Interviewer: The target is a lamin tail domain-containing protein from Paenibacillus: MPDTGSPPAQVDGSIRIAGVVVQTEDGSSETVTLLNASDRAIDLTGWAIANKAKQKHKIHGIIEPGEFMTIPIAGPAFFRDKGDIITLFDRKGLKVAGASYTKNQVNPGWTILF

The starting nanobody, numbered sequentially along its chain, is: QVQLQESGGGLVQPGGSLRLSCAASGYTGRNNWANWVRQAPGEGREWVSGIGSNESVTYYADSVKGRFTIARDNVKNTLYLLMDSLKSDDTAVYYCARLGIDKDTGRAKTYWGQGTQVTVSS

Folding the sequences together gives this model.
Amino acid sequence: MPDTGSPPAQVDGSIRIAGVVVQTEDGSSETVTLLNASDRAIDLTGWAIANKAKQKHKIHGIIEPGEFMTIPIAGPAFFRDKGDIITLFDRKGLKVAGASYTKNQVNPGWTILF
Amino acid sequence: QVQLQESGGGLVQPGGSLRLSCAASGYTGRNNWANWVRQAPGEGREWVSGIGSNESVTYYADSVKGRFTIARDNVKNTLYLLMDSLKSDDTAVYYCARLGIDKDTGRAKTYWGQGTQVTVSS
Repeated sequence: MPDTGSPPAQVDGSIRIAGVVVQTEDGSSETVTLLNASDRAIDLTGWAIANKAKQKHKIHGIIEPGEFMTIPIAGPAFFRDKGDIITLFDRKGLKVAGASYTKNQVNPGWTILF
Repeated sequence: QVQLQESGGGLVQPGGSLRLSCAASGYTGRNNWANWVRQAPGEGREWVSGIGSNESVTYYADSVKGRFTIARDNVKNTLYLLMDSLKSDDTAVYYCARLGIDKDTGRAKTYWGQGTQVTVSS
């Protein structure tokens, strides 16, 4: 229950996982789209995206406040067609964000929005 | 194609209130992430507030918590920012941004409005 006695508690801004493209069929990379919900530019050097199998893909780039940034993931099958978990780790290996999708959400090559 | 247009800005005294609106035309999708971002003269961009695909989950920068409220009307395809207890530090151009899906490719695409000026001064 919210401890403010109102609508669900407000959540501080940070990097969020806003979308994913999985199971591309045309040889293009799968992608993860991130949102910087903070007041600072964040350097993603050393950060990583992981799937449920705990395979990691290192990422980079500077994501500006309020920016949505789409990051290509190596290979067309990093994320599974039967559903998967997307985890974002910072450079110290700490989980920053997570998202998941089910097989029923998969439309190969099309964005799943969270 | 998709256009976002902000309105509702203006000149207001400290302690005053404004309601910003962001109407979307040609919108491509279901409910998705939408944000308000602001930029004061000579400053970098600052994320203000966001609302995710689950409308009950809202997010606020520390600088506006308790004073600003984000809301969305899916029937009118319009995003709102209710601003109370305005301070001079809130003076900025306010932009809305939305994450959507390109109809032709299926890929994520960001849409930005043109901005509306908010000026808080006595």

Designer: All structures and binding outcomes here are predicted rather than measured.

Interviewer: Does N32→S + I101→V leave the binder's affinity intact?

Designer: Predicted affinity actually increases. In CDR1, S32 lies against target L113 as the asparagine does, and in CDR3, V101 keeps the isoleucine's contacts with target W110, T111 and L113. Elsewhere, binder W47 and Y59 gain contacts with target D39 and A37, respectively, though binder D62 nears the like charge of D39. Smaller side chains may let the binder settle better, but neither mutation can be credited alone. This design becomes the parent.

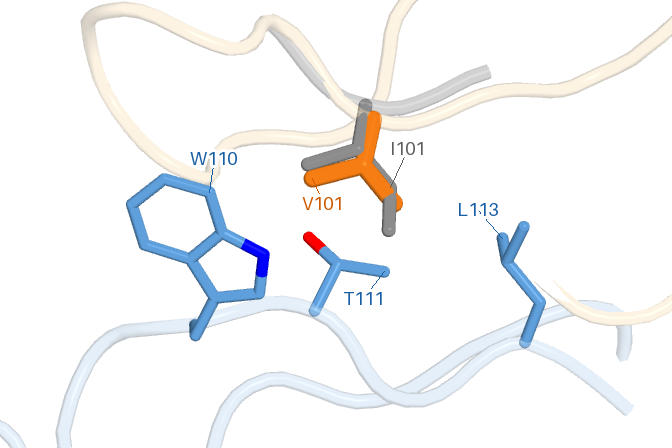
I101→V beside target W110, T111 and L113, with the old side chain gray, the new one orange and target residues blue. Throughout, dashed lines are the polar contacts of just the one model drawn; some don't hold up in repeat predictions, and the text doesn't count them.

Interviewer: Does R30→K improve recognition of the target?

Designer: No, predicted recognition is unaffected. This CDR1 arginine has no stable target contact, and lysine only grazes target L113. Exchanging positive residues at the periphery seems to matter little, and the parent keeps R30.

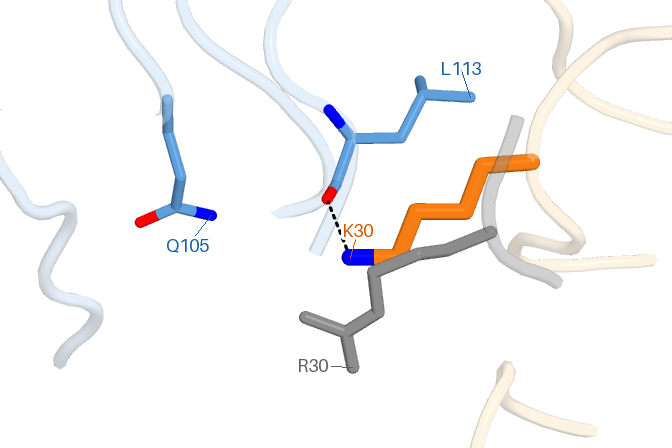
R30→K with target Q105 and L113.

Interviewer: Does S53→P leave binding intact?

Designer: Yes, and it improves predicted binding. The CDR2 serine hydrogen-bonds to the backbone of target F114, whereas proline rests against that residue. Nonpolar contact and a stiffer loop may outweigh the lost bond. P53 is carried forward.

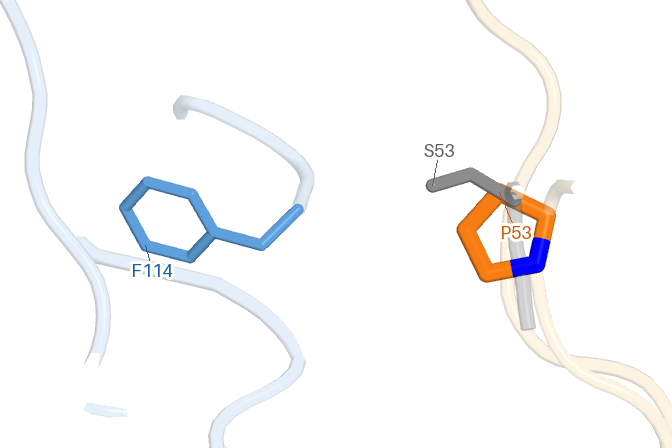
S53→P beside target F114.

Interviewer: Would A108→D + T110→W be a gain or a loss for binding?

Designer: A large predicted loss. In the parent's CDR3, the A108 backbone hydrogen-bonds to target T111, and binder T110 sits against target F68. The variant cannot be placed reliably, so its contacts are unknown. Added charge, added bulk or both could be responsible. Neither mutation is kept.

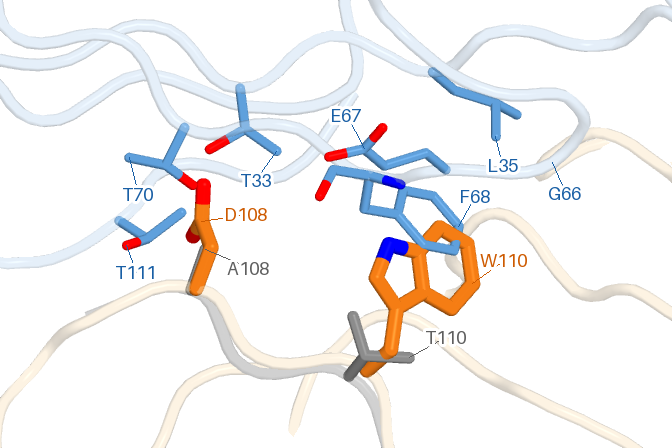
A108→D + T110→W laid onto the parent's pose, near target T33, F68, T70 and T111.

Interviewer: Is the effect of R107→L on affinity positive, negative or null?

Designer: Null, by prediction. In this parent, the CDR3 arginine only brushes target V21, T31, G109 and T111, and leucine brushes the last two. There seems little to lose or gain, and the parent stands.

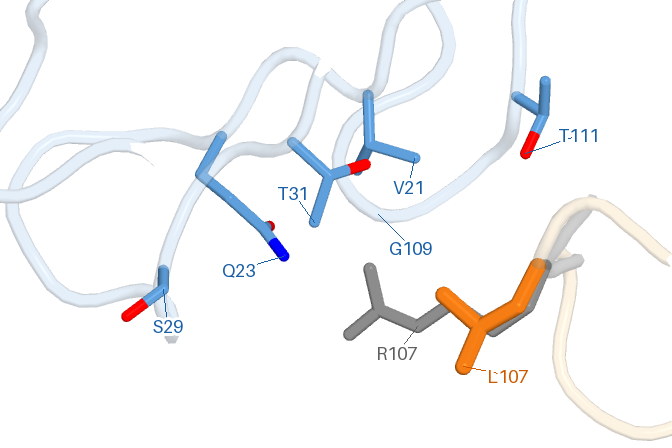
R107→L near target V21, T31, G109 and T111.

Interviewer: How does V101→P look for binding?

Designer: Promising: modelled binding improves. Valine touches target W110, T111 and L113, while proline keeps only W110. However, binder W33 gains a backbone-to-backbone hydrogen bond with target F114 while leaving target F68. Binder Y59 now bonds to the backbone of target G13, and binder R107 to target S28. Proline restricts backbone motion, so it may hold CDR3 in a shape that seats the other loops better. This is the new parent.

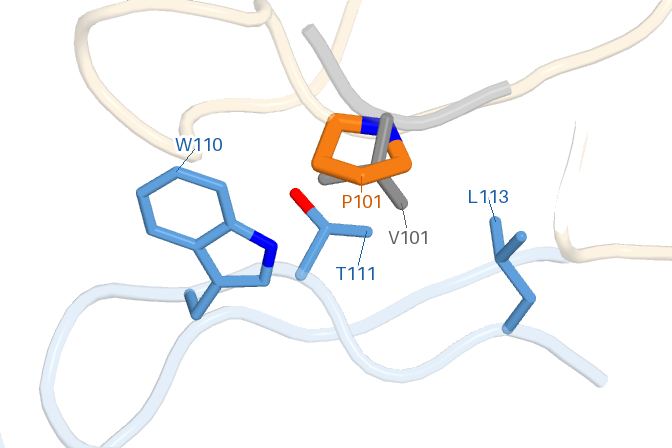
V101→P beside target W110, T111 and L113.

Interviewer: Does Y59→S preserve the binder's affinity?

Designer: Yes, predicted affinity is intact. The CDR2 tyrosine contacts target R16 and A37 and bonds to the G13 backbone. Serine bonds to the backbone of target A37 instead, and binder N35 loses its bond to target G66. The ring appears dispensable, but with no improvement the parent keeps Y59.

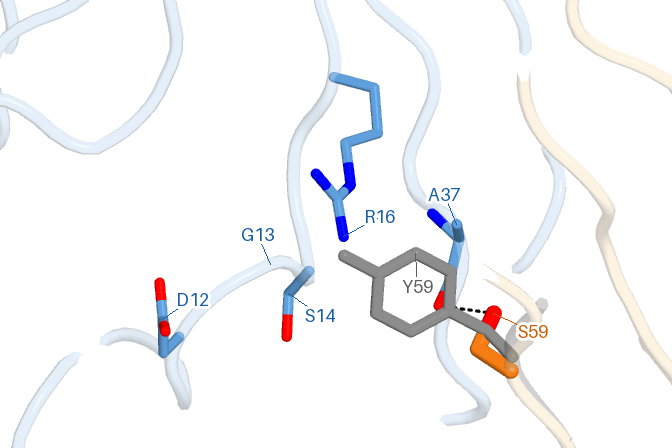
Y59→S near target G13, R16 and A37.

Interviewer: Does W33→E + G106→Y confer better recognition of the target?

Designer: No, predicted recognition worsens greatly. In the parent, CDR1's W33 lies against target R16 and L35 and bonds to F114, while CDR3's G106 makes backbone hydrogen bonds with target T111. No dependable binding arrangement emerges for the variant. Glutamate removes a broad aromatic surface and tyrosine may crowd the glycine's site, but their effects cannot be separated. Both are dropped.

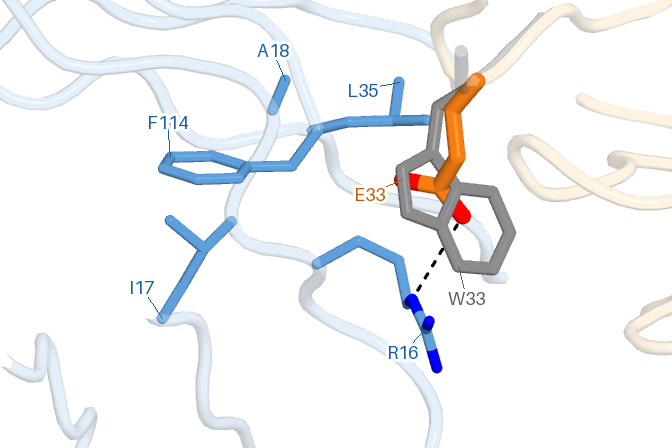
W33→E among target R16, A18, L35 and F114.

Interviewer: Does W33→Y + S56→G leave binding intact?

Designer: No, it impairs predicted binding. Y33 touches target A18, L35, F68 and F114, but lacks tryptophan's contact with R16 and its backbone bond to F114. Binder position 56, in CDR2, has no lasting contact either way. Other contacts rearrange, with binder W47 leaving target D39 and P65. Position 33 is the likelier cause, though this pair cannot establish that. The parent is unchanged.

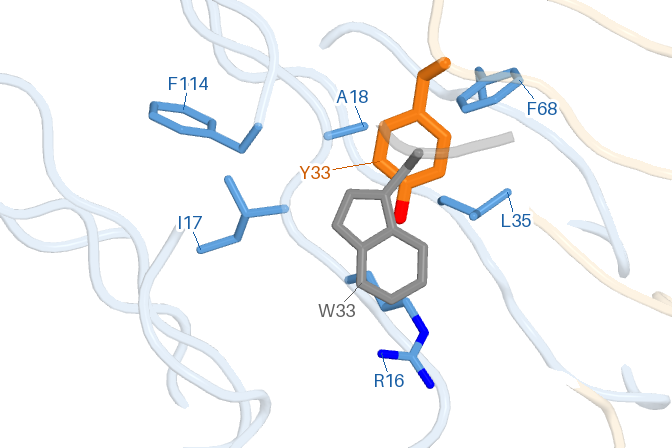
W33→Y among target R16, L35, F68 and F114.

Interviewer: Would S32→I be a gain or a loss?

Designer: A severe loss in computed binding. Isoleucine contacts target L113 just as serine does, but neighboring binder W33 loses its backbone bond to target F114. The bulkier, branched side chain may push CDR1 out of position, even though its partner is hydrophobic. S32 stays.

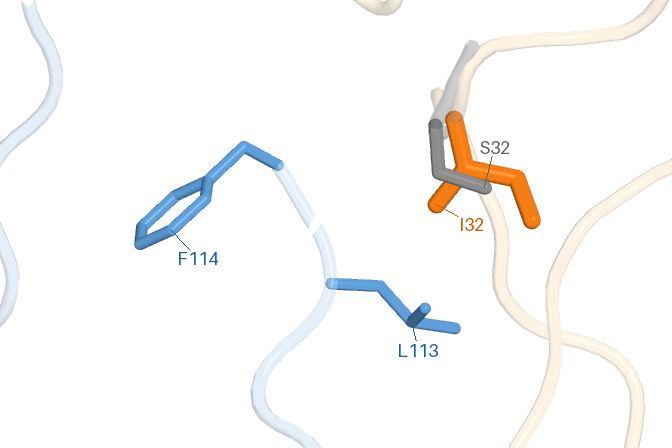
S32→I beside target L113 and F114.

Interviewer: Is the effect of A108→H on affinity positive, negative or null?

Designer: Strongly negative, in the prediction. Histidine presses against target T111 in place of alanine's backbone hydrogen bond, and the binder shifts. Binder W33 and N35 gain contact with target F68 but lose their respective bonds to target F114 and G66. The site probably lacks room for a ring, and A108 is retained.

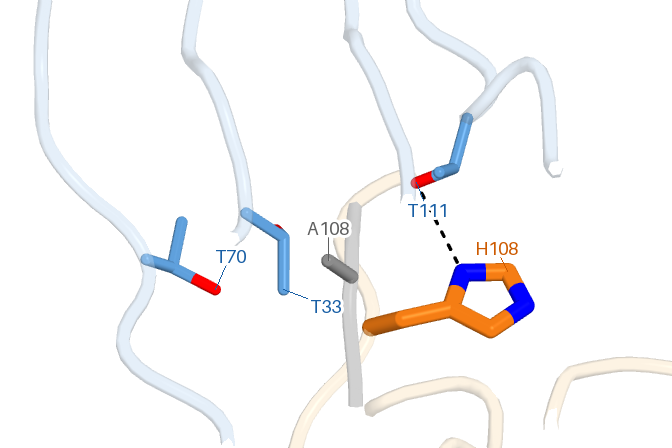
A108→H near target T33, T70 and T111.

Interviewer: How does W33→Y look on its own?

Designer: Poor; predicted binding deteriorates. Tyrosine again reaches target A18 and F68 while giving up R16 and the F114 backbone bond, so it does harm without S56→G. Binder Y59 also loses its bond to target G13, although Y59→S suggests that bond is expendable. Tryptophan's larger ring system probably fits this surface better, and it stays.

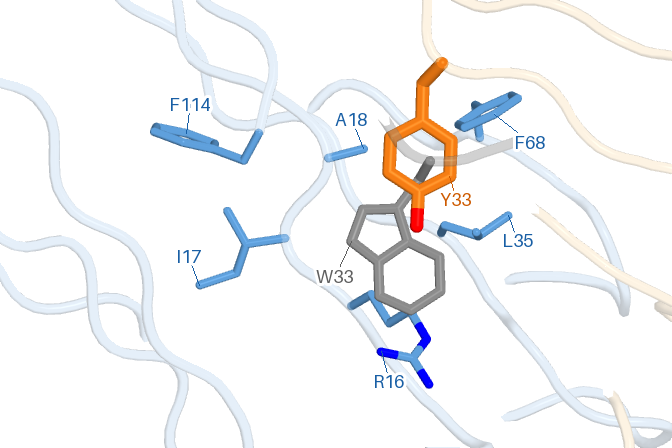
W33→Y with target R16, A18, L35, F68 and F114.

Interviewer: Does G106→W + R107→E leave affinity intact?

Designer: No, predicted affinity drops sharply. W106 keeps the backbone bonds to target T111 and adds contact with target W110. E107 loses arginine's hydrogen bonds to target S28 and S29, and only skims G109 and T111. Replacing glycine may strain the loop, or the charge reversal may be unfavorable; the contacts do not settle which. Neither mutation is carried forward.

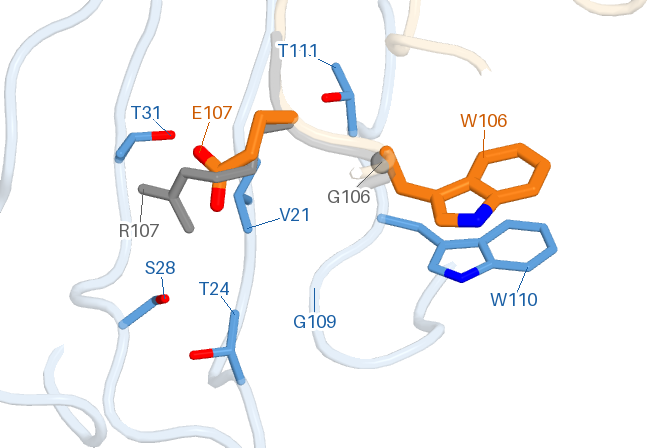
G106→W + R107→E near target S28, G109, W110 and T111.

Interviewer: Does T110→L improve recognition?

Designer: No, modelled recognition worsens. Both side chains meet target F68. With leucine, however, binder W33 gains contact with F68 and loses its bond to target F114, while binder Y59 lets go of target G13 and R16. The extra bulk may alter how the binder sits. The parent keeps its threonine.

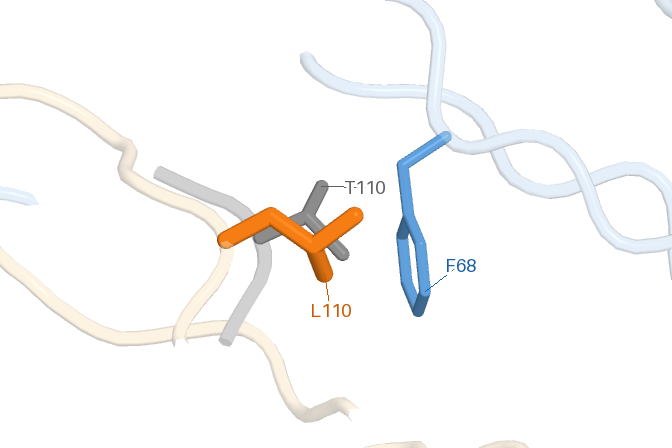
T110→L beside target F68.

Interviewer: Does R107→A leave binding intact?

Designer: Yes, predicted binding is essentially untouched. Alanine gives up the bonds to target S28 and S29 and makes only glancing contact with G109 and T111. Losing those bonds is therefore unlikely by itself to explain G106→W + R107→E. The parent stays as it is.

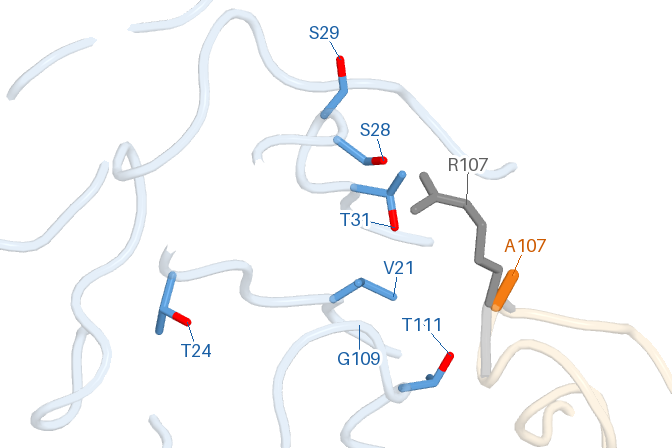
R107→A near target S28, S29, G109 and T111.

Interviewer: Would G100→F be a gain or a loss for binding?

Designer: A heavy predicted loss. This CDR3 glycine lightly touches target L113, whereas phenylalanine finds no consistent target contact. Binder W33 loses its bond to target F114, and binder W47 leaves target D39 and P65. New contacts elsewhere with target F68 and P65 apparently do not compensate. The loop may need glycine's small size or backbone freedom, and G100 remains.

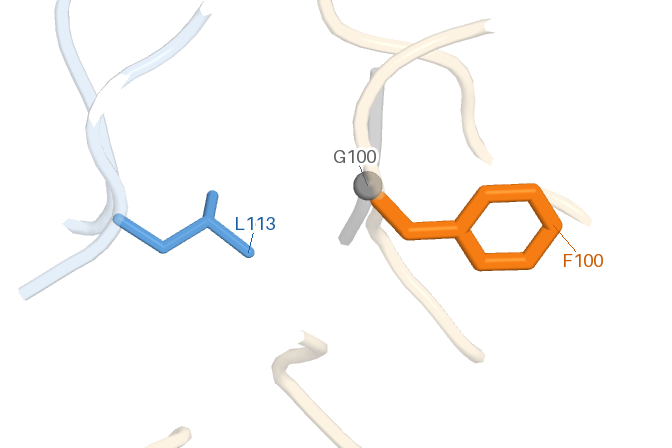
G100→F near target L113.

Interviewer: Which design is best overall?

Designer: The one carrying N32→S + S53→P + I101→P relative to the start. Its predicted binding is far better, and its interface is modelled with confidence: QVQLQESGGGLVQPGGSLRLSCAASGYTGRNSWANWVRQAPGEGREWVSGIGPNESVTYYADSVKGRFTIARDNVKNTLYLLMDSLKSDDTAVYYCARLGPDKDTGRAKTYWGQGTQVTVSS

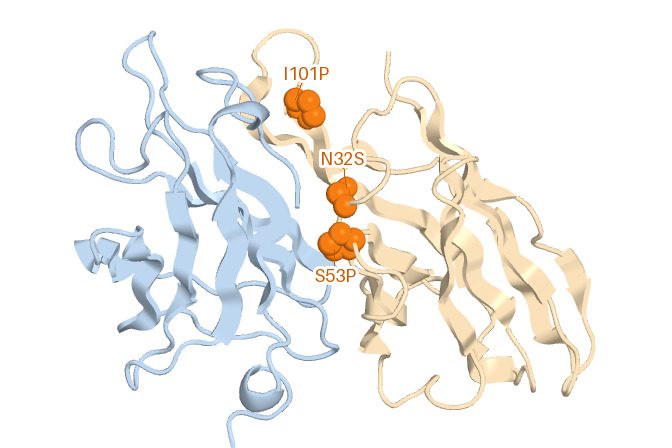
The whole final complex, with the target pale blue, the binder pale orange and the side chains changed by N32→S + S53→P + I101→P as orange spheres.

Interviewer: What does this target want from a binder?

Designer: The predictions favor a close fit along the target's C-terminal stretch, W110 to F114. On the binder, that means a small serine at 32 against target L113, prolines at 53 and 101 against target F114 and W110, and backbone bonds from G106 and A108 to target T111. They favor tryptophan at binder position 33, covering target R16 and L35. Its backbone bond to target F114 disappears in many of the poorer designs.

Binder L99 and T110 cover target F68, and framework W47 lies across target A37 to D39, P65 and G66, though no design tests replacing L99 or W47. Binder positions 30, 59 and 107 tolerate the single mutations tried, even when hydrogen bonds are lost.

The predictions argue against replacing binder W33, adding bulk at 32, 100, 108 or 110, or combining a large residue at 106 with an acidic one at 107. Compact side chains that preserve the backbone pairing appear to suit this target better than larger ones that merely add contacts.